# Nanobody mutations against a Streptomyces DUF6221 family protein

Target, a DUF6221 family protein from Streptomyces (possibly a single domain of it): MVDLVHWLQAQLDEDERMARAAAETSERRGLDGAWRYHDQHVEMVDSHAVVALGPENRMSPGVGRHIAEHDPVRVLLELNAKRQILDEYNKTVGRLEEIAALLSRLRDKDQDPYLTEVEWASVIHRRDTLHGVMRLLALPYADRPDYREEWRP

Starting nanobody, numbered sequentially and not by an antibody scheme: QVQLVESGGGLVQAGDSLRVSCAGSGFTDGLYLRGWFRQAPGKEREFVASILWSGLAFYADSVRGRFTISRDNAESMMYLQMNSLKPEDTAVYYCAAVDILKPGYDDPESYDYWGQGTQVTVSS

Backbone model:
């Protein structure tokens, strides 16, 4: 059974694979993930390879600009931001483990744990808040395999 | 290993005070977050209060200002002083504990150890 963190990481990994695949050029080595609407179509900025032509090879400006604005470069930047949120959650889990170890040592030495317990409470609240944010980030993926309804906010 | 036994429940009138106690044993390792939860008929178990080893305490909004949690670490006792009781406070009150190494707080699913419960009934 997969928890929310690991499941959501897998969804971000899949989105990254799709974005990188969309940036590949078969005629040139490497990646060209920036797109633009130009001359009634969407093309790659560097290679000028055609991404999309639209009906009768004439794409309306509204559709073209929307497609170009959601290019692989933009998607990868958005994915990086989401991964940083998951990293912040994981940091709170790690800090709670460190705090627990510190509290055990303070008890063994008969030292006052008060300030460390105040930090424990703060990190717990931060973890719970970040978990709630992750449930929101997961909503757009609710139609993907193995989404669990208890994660829905 | 860890055993918890509540006492002090009973029948009281609205506006009365009542103190419930939780005797603990088996706290030889780790640090424990200790708490009180309650369950009214037909409702889910809800958080009331919890207390850390140093005495730092947390309360549900519904009881803040009326209830006071305390602990006596030397005797392994925890107490809940309930003042200005209302009929809606009627419930079975459970004491609970969790090793702080397994992070849990006000969610009953996070607590590992539970007492048998003590009934508190507040008549109008």
């Amino acid at each position: 059974m997969v928890d929310l963190v690991h499941w959501l990481q897998a969804q971000l990994d899949e989105d990254e694979r799709m974005a990188r695949a969309a940036a590949e050029t078969s005629e040139r080595r490497g990646l060209d993930g920036a797109w633009r609407y130009h001359d009634q179509h969407v093309e790659m900025v560097d290679s000028h390879a055609v991404v999309a032509l639209g009906p009768e090879n004439r794409m309306s400006p509204g559709v073209g600009r929307h497609i170009a604005e959601h290019d692989p470069v933009r998607v990868l930047l958005e994915l990086n931001a989401k991964r940083q949120i998951l990293d912040e959650y994981n940091k709170t889990v790690g800090r709670l483990e460190e705090i627990a170890a510190l509290l055990s040592r303070l008890r063994d030495k008969d030292q006052d744990p008060y300030l460390t317990e105040v930090e424990w409470a703060s990190v717990i609240h931060r973890r719970d808040t970040l978990h709630g944010v992750m449930r929101l980030l997961a909503l757009p993926y609710a139609d993907r395999p193995d989404y669990r309804e208890e994660w829905r906010p | 290993q860890v055993q918890l036994v509540e006492s002090g429940g009973g029948l009281v009138q609205a506006g009365d005070s009542l103190r419930v106690s939780c005797a603990g044993s088996g706290f030889t390792d780790g640090l424990y977050l200790r708490g009180w939860f309650r369950q009214a008929p037909g409702k889910e178990r809800e958080f009331v209060a919890s207390i850390l080893w140093s005495g730092l305490a947390f309360y549900a909004d519904s009881v803040r200002g009326r209830f006071t949690i305390s602990r006596d670490n030397a005797e392994s006792m925890m107490y809940l002083q309930m003042n200005s009781l209302k009929p809606e406070d009627t419930a079975v009150y459970y004491c609970a504990a969790v090793d702080i190494l397994k992070p849990g707080y006000d969610d009953p699913e996070s607590y590992d150890y539970w007492g048998q419960g003590t009934q508190v009934t507040v008549s109008s």

All structures and changes in binding described here are computational predictions, not measurements.

## CDR2 and neighboring CDR1

The binder mutation L52->H is predicted to impair binding. In the parent, this CDR2 leucine rests against target E117 and W120, whereas the mutant cannot be placed on the target reliably. A flat, polar imidazole is probably a poor substitute for a branched hydrocarbon beside the tryptophan ring.

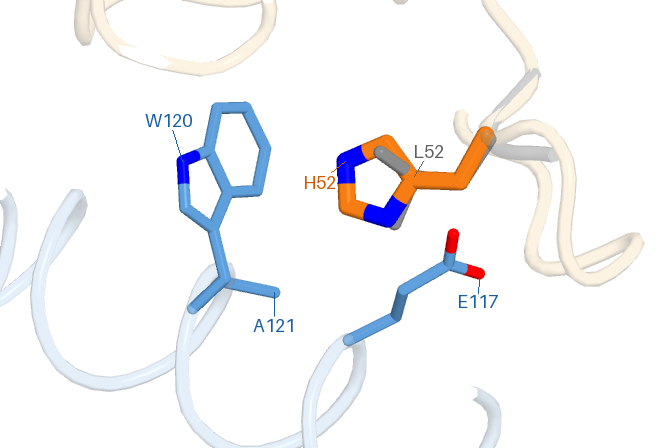
L52->H overlaid on the parent's pose near target E117, W120 and A121, with the old side chain in gray, the new one in orange and target residues in blue. In every panel, a dashed line is a polar contact in that particular model; the text goes by what most predictions agree on, which may be fewer bonds.

F58->L, also in CDR2, leaves predicted binding about the same. The phenylalanine lies against target A121, while the leucine only grazes target W120, and binder I100 loses its contact with target L103. The aromatic ring appears dispensable here, at least when another hydrophobic residue replaces it. The parent keeps F58.

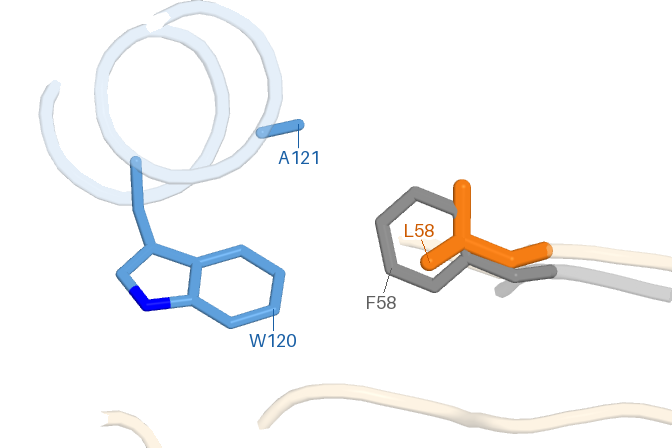
F58->L beside target W120 and A121.

The double mutant L31->V with S54->L underperforms in silico. In the parent, CDR1 L31 contacts target L103, and CDR2 S54 sits against target Y114 while hydrogen bonding to target E117 through both backbone and side chain. The mutant has no dependable pose. Leucine cannot replace the serine hydroxyl, which is a plausible cause, but the shorter side chain at position 31 may also contribute.

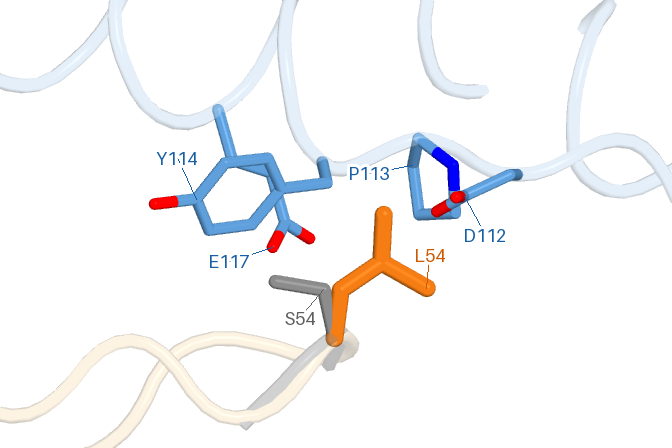
S54->L overlaid on the parent's pose, with target D112, P113, Y114 and E117.

G30->A in CDR1 makes no appreciable difference to predicted binding. The glycine only brushes target R107, and the alanine makes fuller contact with it. There seems to be room for a methyl group but little reward for adding one, so the glycine stays.

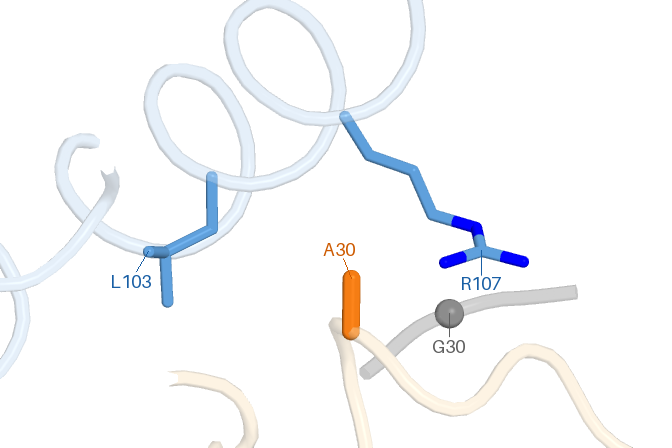
G30->A near target L103 and R107, with the parent overlaid on the mutant's pose.

L33->I is likewise neutral in silico. The isoleucine settles against target W120, which the CDR1 leucine hardly reaches, and binder P103 draws closer to target I124 and R127. These added contacts bring no clear benefit, and the parent is unchanged.

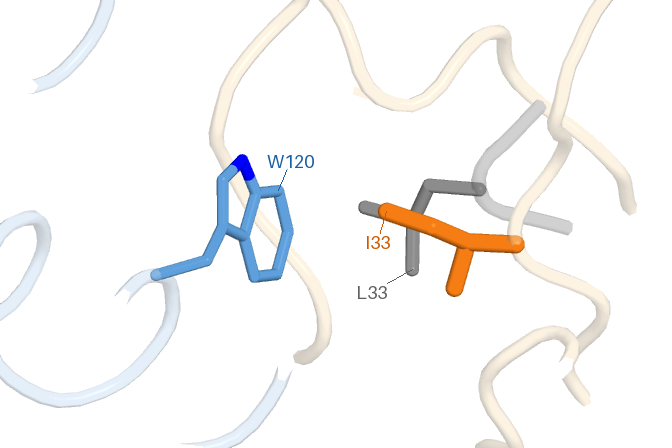
L33->I next to target W120.

## CDR3 and the loops around it

P103->A in the binder's CDR3 is predicted to improve binding. The proline has only glancing contact with target I124 and R127, whereas the alanine lies against target W120 and forms a backbone hydrogen bond to target R127. Removing the proline ring probably frees the loop to bring its backbone within reach of the arginine. This mutant becomes the parent.

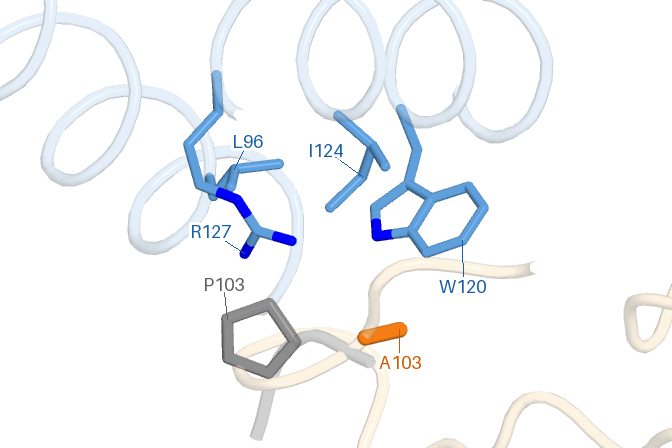
Binder P103->A among target L96, W120, I124 and R127.

Combining L56->K with I100->P gives a large predicted loss. In the parent, CDR2 L56 covers target Y114, E117 and V118, and CDR3 I100 contacts target A100 and W120, with a backbone hydrogen bond to the latter. No convincing complex emerges for the mutant. Lysine brings a charge to a partly hydrophobic patch and proline restricts the loop's backbone, so either or both could be responsible.

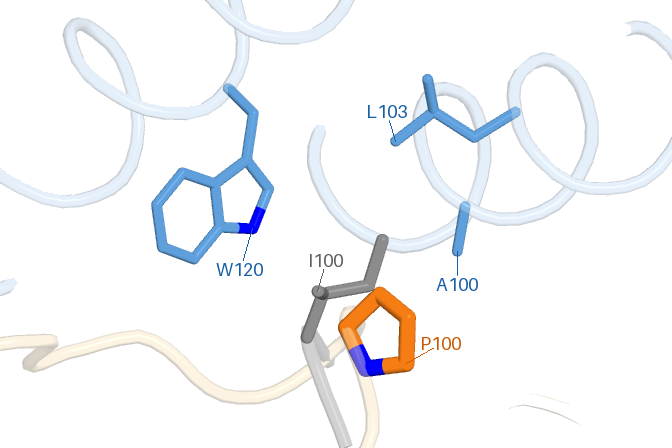
Binder I100->P overlaid on the parent's pose, with target A100, L103 and W120.

D29->E together with R34->M, both in CDR1, outperforms the parent in silico. The aspartate has no stable contact with the target and the longer glutamate just reaches target R107, while position 34 stays out of contact as either residue.

The nanobody also shifts on the target. Binder Y32 now meets target L103 and E117 and hydrogen bonds to the latter, while binder L31 leaves target L103 and R107, and binder I100 loses its backbone bond to target W120. The gain may come from this rearrangement, though it cannot be assigned to one mutation. Both are carried forward.

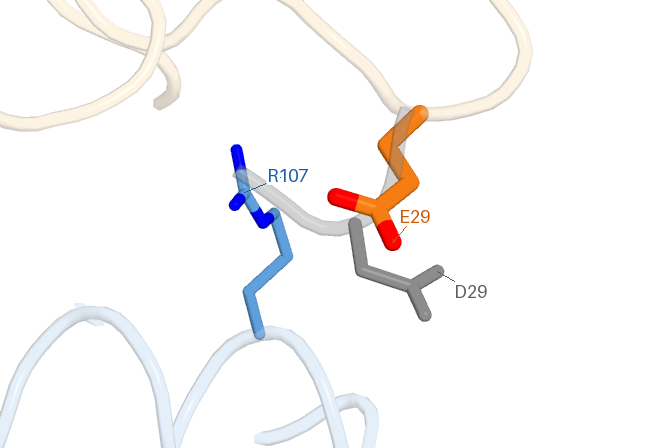
D29->E beside target R107, with the parent overlaid on the mutant's pose.

G104->L in CDR3 is predicted to impair binding severely. The glycine skims target W120 and I124, but the leucine ends up against the acidic target D128, and the pose moves again. Binder Y32 loses its hold on target L103 and E117, while the earlier contacts of binder L31 and I100 return. The loop may need the small size or flexibility of glycine to support the parent's arrangement.

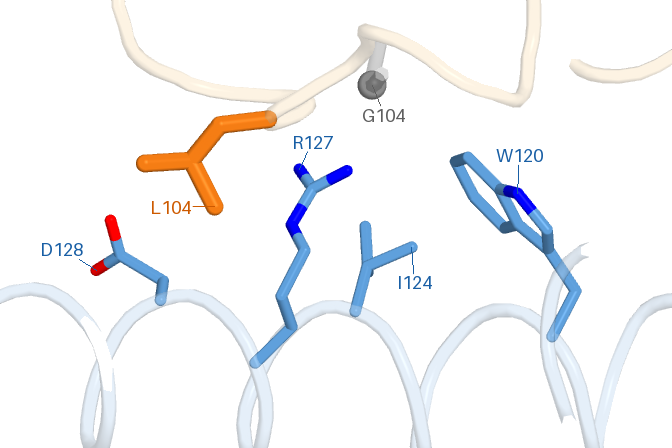
Binder G104->L with target W120, I124, R127 and D128.

A predicted loss follows from pairing Y32->R in CDR1 with Y105->R in CDR3. Binder Y32 touches target L103, R107 and E117 and hydrogen bonds to E117, but its replacement makes no lasting contact. Binder Y105 lies against target W120 and I124 and hydrogen bonds to target H125, and its replacement keeps only I124. Other CDR3 contacts reshuffle, and binder G30 loses a backbone bond to target R107.

Each tyrosine offers a flat surface and a hydrogen-bonding group, a combination that arginine apparently fails to reproduce here. How the loss divides between them is unknown.

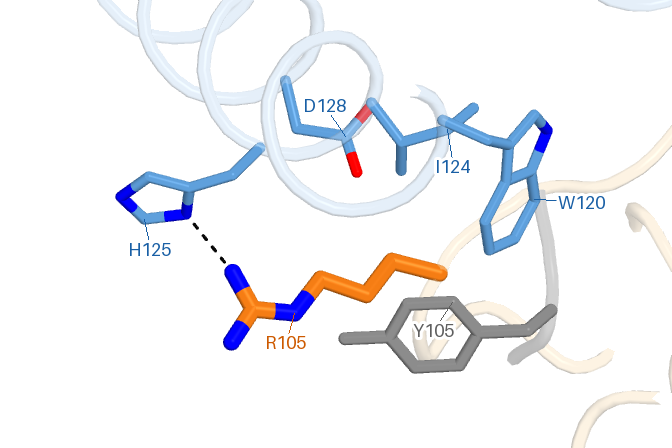
Binder Y105->R with target W120, I124, H125 and D128.

The CDR3 mutant L101->W underperforms the parent in silico. The leucine contacts target W120, whereas the tryptophan spreads across target A100, L103 and E117. Binder E29 and Y32 gain interactions with target R107, but Y32 gives up target L103 and E117, including the hydrogen bond. The bulky indole seems to compete for the tyrosine's site, so a broader footprint for one residue comes at a neighbor's expense.

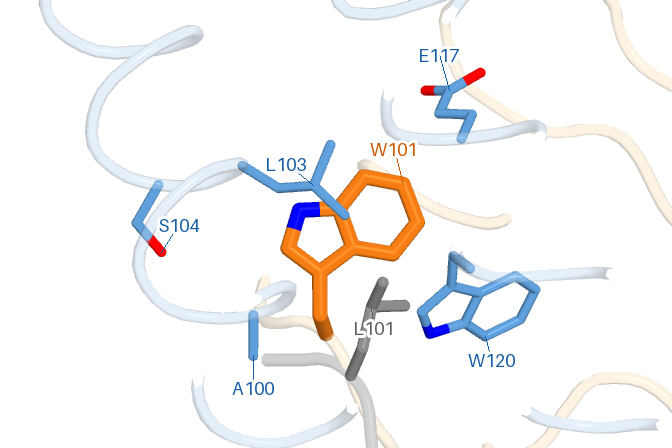
Binder L101->W among target A100, L103, S104, E117 and W120.

## CDR2 around target E117

L52->G produces a steep predicted loss. The side chain that rests on target E117 and W120 is gone, and the mutant finds no reliable pose. Glycine probably leaves a gap and loosens the loop. Taken with the histidine mutant, this suggests that the position needs hydrophobic bulk of about leucine's shape.

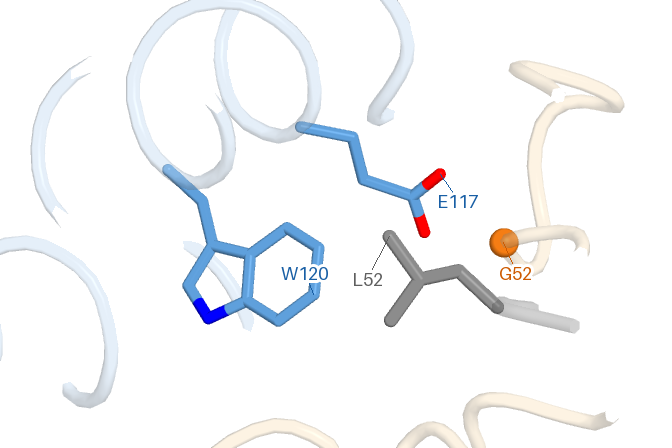
L52->G overlaid on the parent's pose, with target E117 and W120.

L56->Y is predicted to impair binding sharply. The parent's leucine nestles against target E117 and V118, and with tyrosine the complex cannot be modelled with confidence. The long, rigid ring may not fit this spot. The earlier lysine mutant is consistent with a preference for a compact nonpolar side chain, although it carries a second mutation.

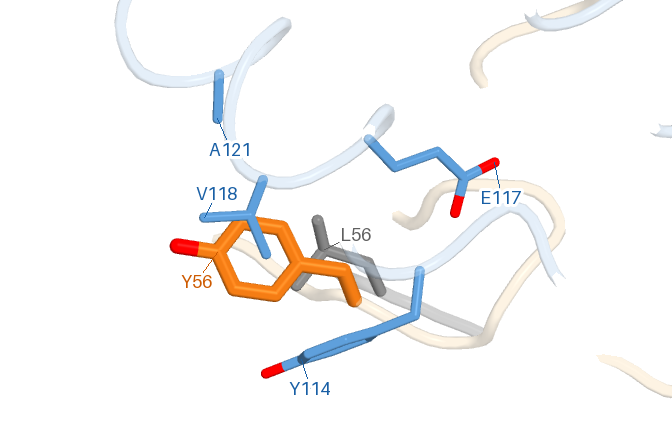
L56->Y overlaid on the parent's pose, with target Y114, E117, V118 and A121.

## CDR1 and CDR3 around target R107 and W120

L31->P in CDR1 yields a predicted gain. In the current parent the leucine no longer has a stable contact with the target, so there is little to lose. The proline lightly touches target R107, and binder E29 now leans on that arginine. These small changes do not fully explain the result, but proline may hold CDR1 in a favorable shape. The mutation joins the parent.

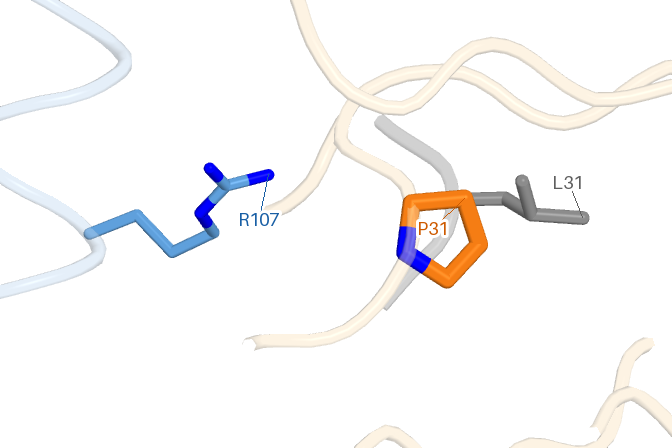
L31->P beside target R107.

L101->K in CDR3 is predicted to impair binding. In this parent the leucine contacts target A100, L103 and W120, while the lysine retains only a faint touch on W120. Binder I100 moves onto target L103 and W120, binder E29 trades its packing against target R107 for a salt bridge, and binder D99 loses its backbone bond to that arginine. A charged tip probably suits this nonpolar patch poorly, and the new salt bridge does not appear to compensate.

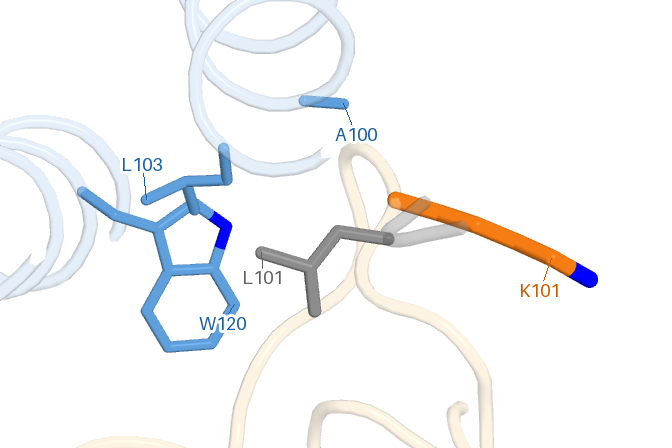
Binder L101->K with target A100, L103 and W120.

## The interface as a whole

The best design carries D29->E, L31->P, R34->M and P103->A. It far outperforms the starting nanobody in silico, although its modelled interface is only moderately confident.

Its sequence: QVQLVESGGGLVQAGDSLRVSCAGSGFTEGPYLMGWFRQAPGKEREFVASILWSGLAFYADSVRGRFTISRDNAESMMYLQMNSLKPEDTAVYYCAAVDILKAGYDDPESYDYWGQGTQVTVSS

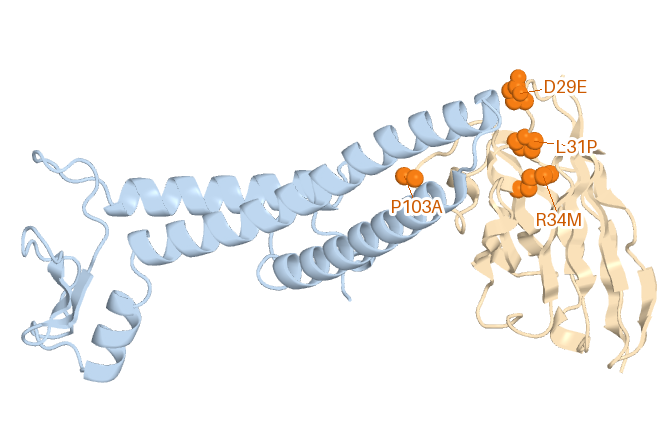
The whole final complex, with the target in pale blue, the binder in pale orange and side chains that differ from the start as orange spheres.

The predictions favor a binder that covers the helical surface around target W120 with hydrophobic side chains of moderate size. Binder L52 spans target E117 and W120, L56 spans target E117 and V118, and L101 spans target A100, L103 and W120. Leucine is preferred over every alternative tried at these positions. Binder position 58, beside target W120 and A121, accepts phenylalanine or leucine.

Polar contacts surround this core. Target E117 hydrogen bonds with binder S54 and Y32, and target H125 with binder Y105, which argues for keeping the serine and both tyrosines, though each is tested only in a double mutant. Target R107 forms a salt bridge with binder D99 and hydrogen bonds to the backbones of binder G30 and D99, while binder E29 and W53 lie against it. Binder E29 also sits near the like charge of target D108, a possible drawback.

Loop shape appears to matter too. The predictions favor proline at binder position 31, glycine at 104 and alanine at 103, whose backbone bonds to target R127. They disfavor histidine or glycine at binder position 52, a large aromatic at 56 or 101, lysine at 101, and a bulky side chain such as leucine at 104.